# Substitutions in a nanobody against ribonuclease P protein

The target was the ribonuclease P protein component from the Parcubacteria group.

Target sequence: MLAKKYRLPVHKIFKIRGRTSGNNYFSVKITGNTLGFNRFGAVIGAKVSKKAVVRNKLRRLIFNTVRQNYKNMESPSGLDVLIIMKPAAVNLSEQEIKNLIIGALQRYVQ

Starting nanobody, numbered sequentially along the chain: QVQLVESGGGLVQPRGSLRLSCAASGFIGSIDFMSWYRQAPGKEREMVSTIYTIRGMLNYSDSVKGRFTISRDNAKNTVYLHMNSLKPEDTAVYYCNALAGNENPWGQGTQVTVSS

Backbone model:
Amino acid sequence: MLAKKYRLPVHKIFKIRGRTSGNNYFSVKITGNTLGFNRFGAVIGAKVSKKAVVRNKLRRLIFNTVRQNYKNMESPSGLDVLIIMKPAAVNLSEQEIKNLIIGALQRYVQ
Amino acid sequence: QVQLVESGGGLVQPRGSLRLSCAASGFIGSIDFMSWYRQAPGKEREMVSTIYTIRGMLNYSDSVKGRFTISRDNAKNTVYLHMNSLKPEDTAVYYCNALAGNENPWGQGTQVTVSS
Repeated sequence: MLAKKYRLPVHKIFKIRGRTSGNNYFSVKITGNTLGFNRFGAVIGAKVSKKAVVRNKLRRLIFNTVRQNYKNMESPSGLDVLIIMKPAAVNLSEQEIKNLIIGALQRYVQ
Repeated sequence: QVQLVESGGGLVQPRGSLRLSCAASGFIGSIDFMSWYRQAPGKEREMVSTIYTIRGMLNYSDSVKGRFTISRDNAKNTVYLHMNSLKPEDTAVYYCNALAGNENPWGQGTQVTVSS
């Protein structure tokens, strides 16, 4: 699981104003921070699933994927990164979702 | 409109080799990743290998590490799966999946059969 230090606080999630990028499955919002390390948030709304158990499972999948596949959390120019799952992603397998998240990290976050 | 076309499947003896190809077309923009999956009769589709094209990261399932190699031809939007040391348990339909532009399509599959 991604360490709490590297997760966006809940109150910051709705305040991110930065560049938005993405595809049909995920949106990614990115803004700079002054912390010297990157932080990640994950939003899975009720439109993706009305079941909290499913949303929590998907959130854990996103954070574990970030932890396992994004090696450089410490960065002089630190980024706050919000990953927003779109409804089209709900029908995908866990491996398909992992691929999409890894692809987004590689394209948008570095 | 995005199309993925697999080729290179066939019948092969144990410990033999095959090269699969997946060519992508019909999209605007770039490819973020291309993946090989396989599905044996009576089993769920499983990931075999993925190449993430922006930074060149490779991923392999444990069952194929050391035997299979994924590679990419950037100029042709084509990905290859070099399969070596093939075993009967590698028998499956192999499918290509990719994020091309904004879409995540699947190919139609190519059969690989390793004789027992």

All structures and binding effects described here, however plausible, were computed rather than measured.

## p.Phe33Tyr and p.Leu99Met

Together, p.Phe33Tyr and p.Leu99Met were expected to enhance affinity over the starting design. In CDR1, Tyr33 packed against target Asn99 and Leu100, as phenylalanine had. In CDR3, leucine had reached only target Leu100, whereas the longer, flexible Met99 also met Asn23 and Tyr25. Binder Asn102 gained hydrogen bonds to target Asn24. Wider CDR3 contact may explain the gain, although neither substitution was tested alone. Both were carried forward.

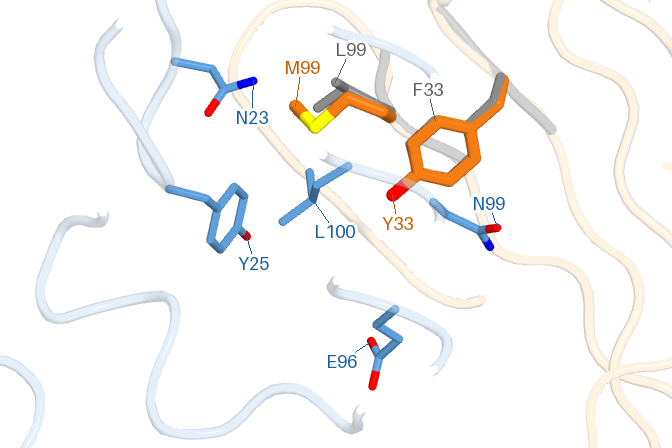
Substitutions p.Phe33Tyr and p.Leu99Met near target Asn23, Tyr25, Asn99 and Leu100, with old side chains gray, new ones orange and target residues blue. The close-ups each come from a single predicted structure, whose polar contacts are dashed; the description keeps to bonds found in a majority of the models.

## p.Met99Lys and p.Asn104Leu

This CDR3 pair was expected to reduce affinity sharply relative to the best design so far. Lys99 lost contact with target Tyr25 and placed a charge beside nonpolar Leu100, a plausible cost. Leu104 gave up a backbone hydrogen bond to target Tyr25 but added packing against Leu92 and Leu100. Binder Asn102 also lost hydrogen bonds to target Asn24. The pair was discarded.

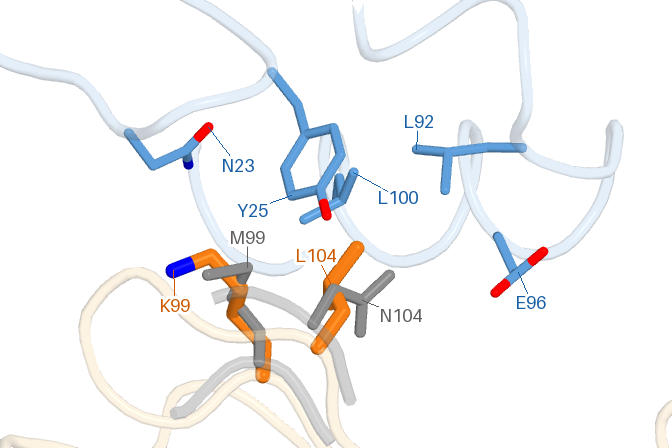
Substitutions p.Met99Lys and p.Asn104Leu beside target Asn23, Tyr25, Leu92 and Leu100.

## p.Ser35Tyr, p.Asn97His and p.Asn104Gly

A large reduction in affinity was expected from these three substitutions, and no reliable binding pose emerged. In CDR1, the small Ser35 had hydrogen-bonded to target Asn99, where tyrosine may not fit. In CDR3, Asn97 had only grazed target Glu96, while Asn104 had rested against Tyr25 with a side chain that glycine lacks. None was retained.

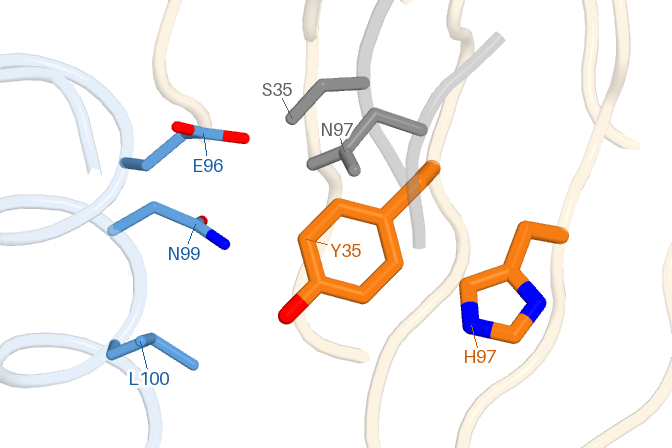
Substitutions p.Ser35Tyr and p.Asn97His near target Glu96, Asn99 and Leu100.

## p.Tyr52His, p.Met99Gly and p.Asn102Tyr

This variant was also expected to reduce affinity greatly and was dropped. Tyr52 in CDR2 had covered target Asn99, Ile102 and Gln106, and histidine offered a smaller, more polar ring. Glycine removed the Met99 side chain, while a bulky tyrosine replaced the CDR3 asparagine bonded to target Asn24. With the pose uncertain, these possible costs could not be separated.

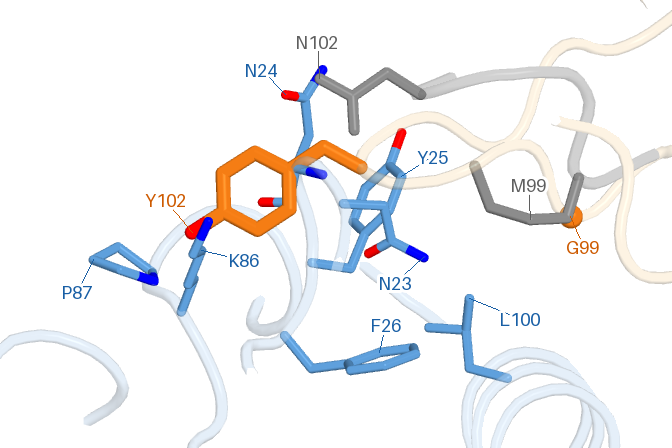
Substitutions p.Met99Gly and p.Asn102Tyr, overlaid on the earlier pose near target Asn23, Asn24, Tyr25 and Leu100.

## p.Ser30Asp, p.Tyr52Phe and p.Met99Pro

The combination was expected to reduce affinity and was not kept. In CDR1, Asp30 lost serine's hydrogen bond to target Arg107. Phe52 could not hydrogen-bond to target Asn99 but added contact with Gly103. Pro99 touched only target Leu100, leaving Asn23 and Tyr25, and its rigid ring may have distorted CDR3.

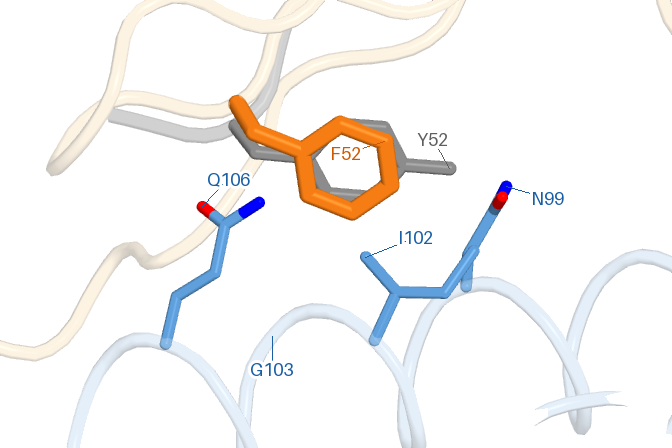
Substitution p.Tyr52Phe beside target Asn99, Ile102, Gly103 and Gln106.

## p.Tyr33Thr and p.Ser35Tyr

Affinity was expected to fall steeply with this CDR1 pair, which gave no dependable pose and was set aside. Threonine removed the ring lying against target Asn99 and Leu100. Tyrosine again replaced the serine bonded to target Asn99, so crowding at binder position 35 remained a possible cause.

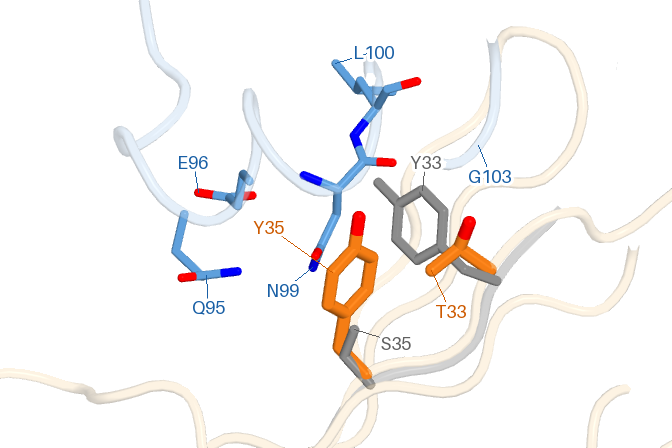
Substitutions p.Tyr33Thr and p.Ser35Tyr, overlaid on the earlier pose near target Glu96, Asn99 and Leu100.

## p.Asp32Glu and p.Tyr52Glu

The two glutamates were expected to reduce affinity severely and were rejected. Asp32 in CDR1 had formed a salt bridge with target Arg107, and glutamate kept the charge but changed its reach. Glu52 substituted a charge for the ring against target Ile102, probably a poor match, although no trustworthy pose was available to confirm this.

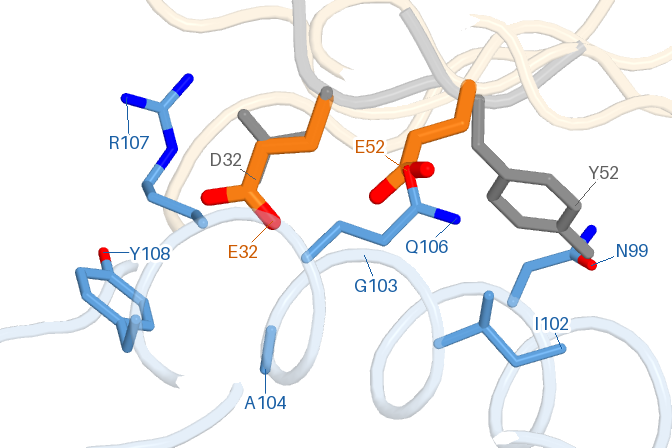
Substitutions p.Asp32Glu and p.Tyr52Glu, overlaid on the earlier pose near target Asn99, Ile102, Gln106 and Arg107.

## p.Ser30Ala and p.Glu103Arg

This pair was expected to leave affinity essentially unchanged. Ala30 lost the hydrogen bond to target Arg107, suggesting that the bond was dispensable. In CDR3, Glu103 had only brushed target Asn24 and Tyr25, and arginine found no stable partner, which may explain why charge reversal was tolerated. Neither was adopted.

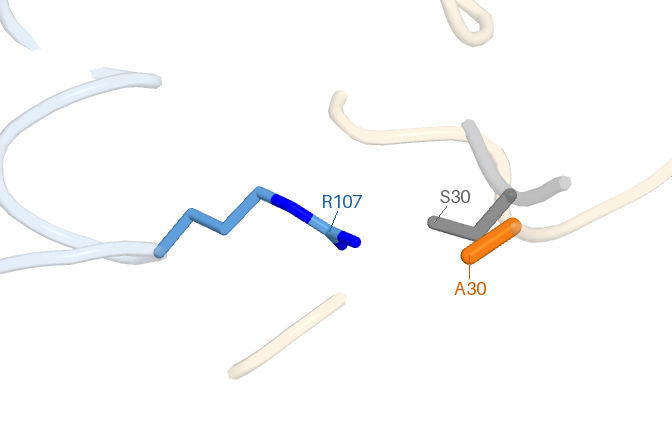
Substitution p.Ser30Ala beside target Arg107.

## p.Tyr52Phe and p.Asn104Leu

Combining p.Tyr52Phe with p.Asn104Leu was expected to enhance affinity, and this variant became the best design so far. Phe52 again lost the hydrogen bond to target Asn99 while extending its packing to Gly103. Leu104 kept the backbone hydrogen bond to target Tyr25 and added contacts with Leu92, Glu96 and Leu100. Burial of nonpolar surface probably outweighed the lost polar contacts. Both substitutions had appeared in less favorable variants, which suggested that their earlier partners, including Lys99 and Pro99, had been responsible.

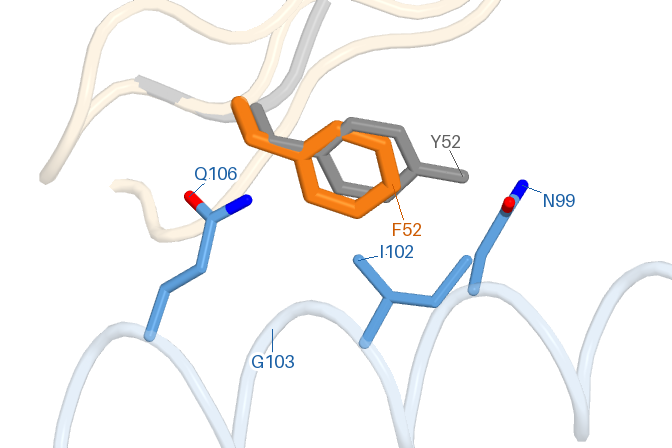
Substitution p.Tyr52Phe against target Asn99, Ile102, Gly103 and Gln106.

## p.Gly29Ser, p.Ser30Pro and p.Met57Gln

These substitutions were expected to enhance affinity further, and all were carried forward. In CDR2, Met57 had packed against target Ile102, whereas the Gln57 amide hydrogen-bonded to Asn69 and Gln106. Binder Thr50 and the Arg55 backbone gained hydrogen bonds to target Asn99 and Gln106, respectively, while Leu104 lost its bond to target Tyr25. In CDR1, Ser29 made no steady contact, like the glycine before it, and Pro30 gave up the bond to target Arg107. The new polar contacts offered one explanation, though a stiffer CDR1 could also have helped.

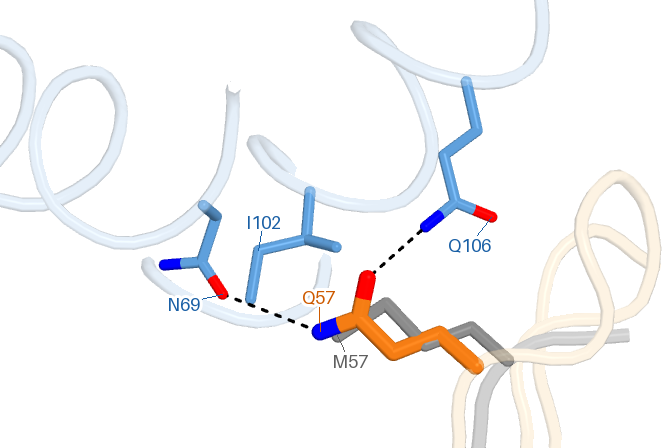
Substitution p.Met57Gln near target Asn69, Ile102 and Gln106.

## p.Asn102Leu and p.Leu104Phe

A marked reduction in affinity was expected for this CDR3 pair, which was discarded. Leu102 still touched target Asn23 but lost its hydrogen bonds and packing with Asn24. Phe104 retained target Tyr25 and Leu100 but exchanged Leu92 for Asn23. The added nonpolar bulk apparently did not make up for the lost anchoring.

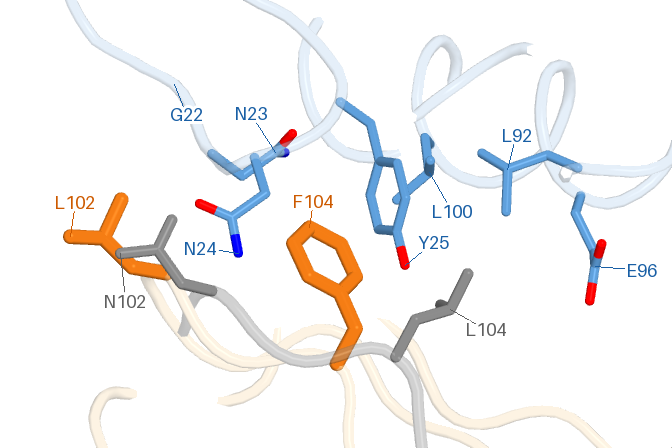
Substitutions p.Asn102Leu and p.Leu104Phe among target Asn23, Asn24, Tyr25, Leu92 and Leu100.

## p.Tyr33Lys, p.Ile54Pro and p.Asn102Ile

This variant was expected to reduce affinity drastically and was not pursued. Lysine replaced the ring against target Leu100, proline replaced the CDR2 isoleucine resting on target Gln106 and Arg107, and isoleucine removed the amide beside target Asn24. All three CDRs were altered and no clear pose resulted, so the cause remained open.

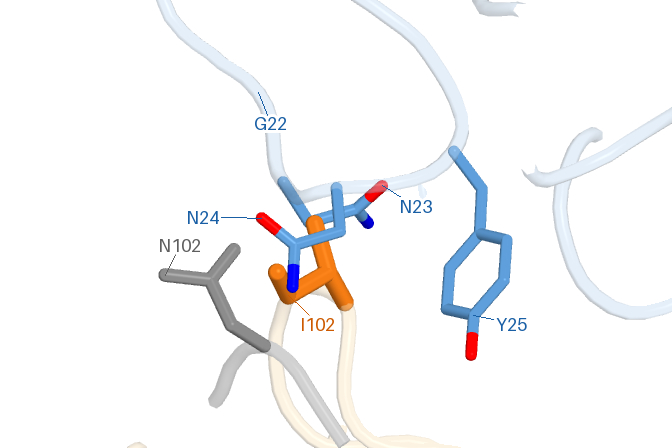
Substitution p.Asn102Ile, overlaid on the earlier pose near target Asn23, Asn24 and Tyr25.

## p.Ile54Gln and p.Asn102Ile

The pair was expected to reduce affinity and was dropped. Gln54 still packed against target Gln106 and Arg107. Ile102 kept main-chain hydrogen bonds to target Asn24, but its side chain could not bond to that residue's backbone as asparagine had. Binder Met99 and Leu104 also lost contact with target Tyr25 and Leu100, respectively, suggesting a less well seated CDR3.

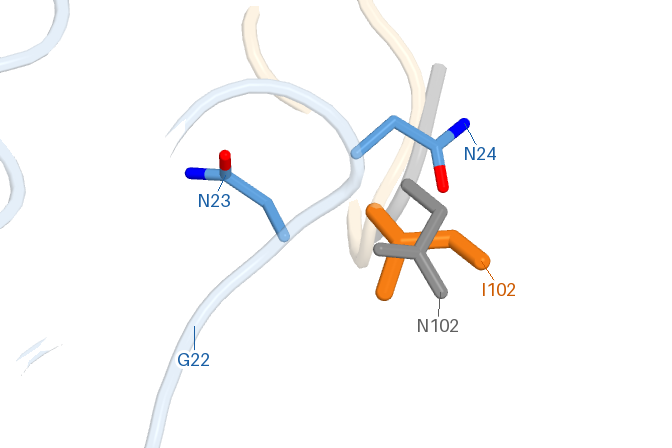
Substitution p.Asn102Ile beside target Gly22, Asn23 and Asn24.

## p.Phe52Leu and p.Asn102Tyr

Here affinity was expected to drop substantially, and neither substitution was kept. Leucine lacked the flat ring that had spanned target Asn99, Ile102, Gly103 and Gln106, and tyrosine again displaced the amide at target Asn24. Either could have accounted for the absence of a reliable pose.

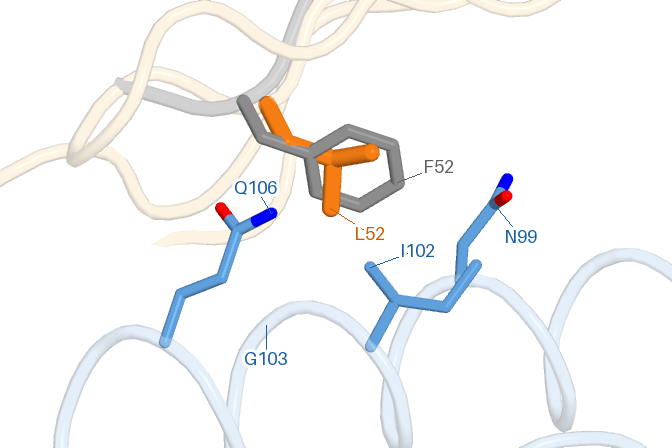
Substitution p.Phe52Leu near target Asn99, Ile102, Gly103 and Gln106.

## p.Ser35Asp, p.Thr50Asn and p.Leu104Ile

These changes were expected to reduce affinity strongly, leaving the pose unresolved, and were rejected. Binder Ser35 and Thr50 had both hydrogen-bonded to target Asn99, an arrangement that aspartate and asparagine may not reproduce. Isoleucine, which branches nearer the backbone than leucine, may also have fitted less well among target Tyr25, Leu92 and Leu100.

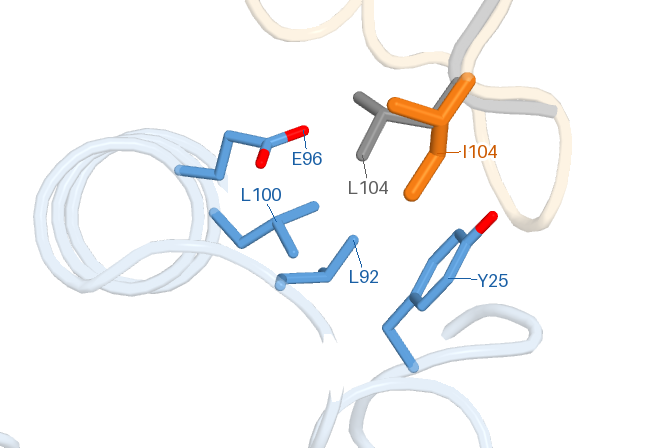
Substitution p.Leu104Ile, overlaid on the earlier pose near target Tyr25, Leu92 and Leu100.

## p.Thr53Ile and p.Arg55Tyr

Little change in affinity was expected from this CDR2 pair. Thr53 had only skimmed target Arg107, and isoleucine made no lasting contact. Tyr55 lost the backbone hydrogen bond to target Gln106 but still packed against it. Both positions appeared tolerant, and the best design so far stood.

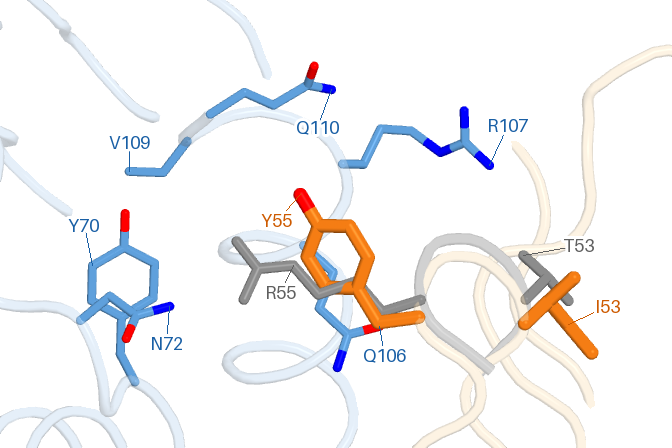
Substitutions p.Thr53Ile and p.Arg55Tyr near target Tyr70, Gln106 and Arg107.

## p.Phe52Met and p.Leu104Gln

This variant was expected to reduce affinity considerably and was discarded. Met52 lost contact with target Gly103. Gln104 hydrogen-bonded to target Tyr25 and Glu96 but gave up leucine's nonpolar packing. Binder Ser35 and framework Tyr37 also lost their bonds to target Asn99, so the new hydrogen bonds apparently compensated poorly for a wider disturbance.

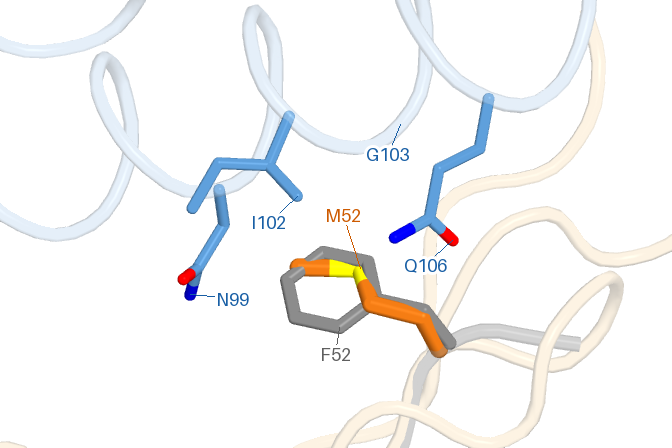
Substitution p.Phe52Met beside target Asn99, Ile102, Gly103 and Gln106.

## p.Pro30Asp and p.Ala100Ile

Affinity was expected to stay about the same, and the pair was not adopted. Asp30 formed a salt bridge with target Arg107, which proline had scarcely touched, while CDR3 position 100 made no steady contact before or after. Binder Phe52 and Arg55 lost interactions with target Gln106, possibly offsetting the bridge.

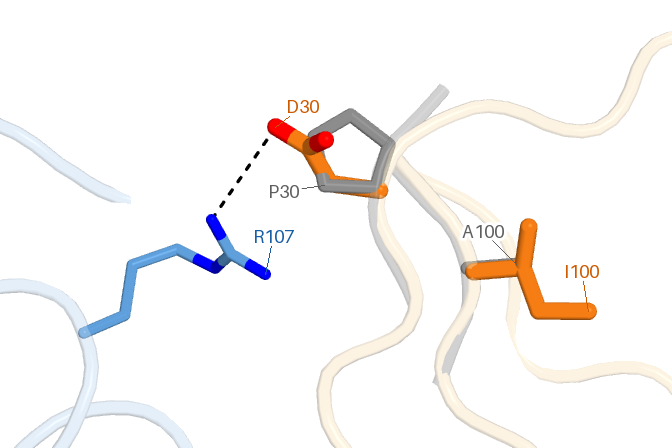
Substitutions p.Pro30Asp and p.Ala100Ile, shown with target Arg107.

## p.Tyr33Ile and p.Phe52Ile

The two isoleucines were expected to reduce affinity greatly and were not retained. They replaced the rings that had covered the target helix from Asn99 to Gln106. No credible pose remained, suggesting that hydrophobicity without the flat shape was insufficient at one or both positions.

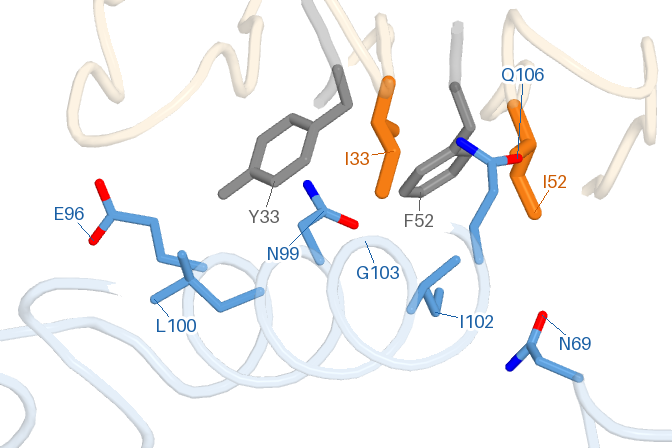
Substitutions p.Tyr33Ile and p.Phe52Ile near target Asn99, Leu100, Ile102 and Gly103.

## The resulting design and the target's preferences

The best design overall carried p.Gly29Ser, p.Ser30Pro, p.Phe33Tyr, p.Tyr52Phe, p.Met57Gln, p.Leu99Met and p.Asn104Leu. Its interface was modelled with confidence, and it was expected to have much higher affinity than the starting nanobody.

Final sequence: QVQLVESGGGLVQPRGSLRLSCAASGFISPIDYMSWYRQAPGKEREMVSTIFTIRGQLNYSDSVKGRFTISRDNAKNTVYLHMNSLKPEDTAVYYCNAMAGNELPWGQGTQVTVSS

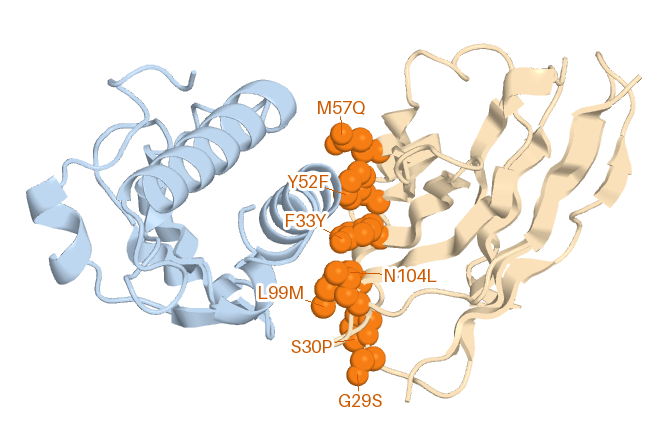
The final complex, with the target pale blue, the binder pale orange and side chains that differ from the start as orange spheres.

Because substitutions were always combined, preferences at single positions were inferred. Along the target helix, the predictions favored aromatic rings at binder positions 33 and 52 and small hydroxyl side chains at 35 and 50, which joined binder Tyr37 in bonding to target Asn99. They also favored Asp32 opposite target Arg107, Ile54 against target Gln106 and Arg107, and the Gln57 amide between target Asn69 and Gln106.

In CDR3, the predictions favored nonpolar Met99 and Leu104 around target Tyr25 and Leu100, with Asn102 anchoring the loop at target Asn24. Binder positions 30, 53, 55, 100 and 103 appeared permissive. The predictions argued against removing either aromatic ring, adding bulk or charge at position 35, placing lysine, glycine or proline at 99, replacing Asn102 with a hydrophobic residue, or trading Leu104 packing for hydrogen bonds.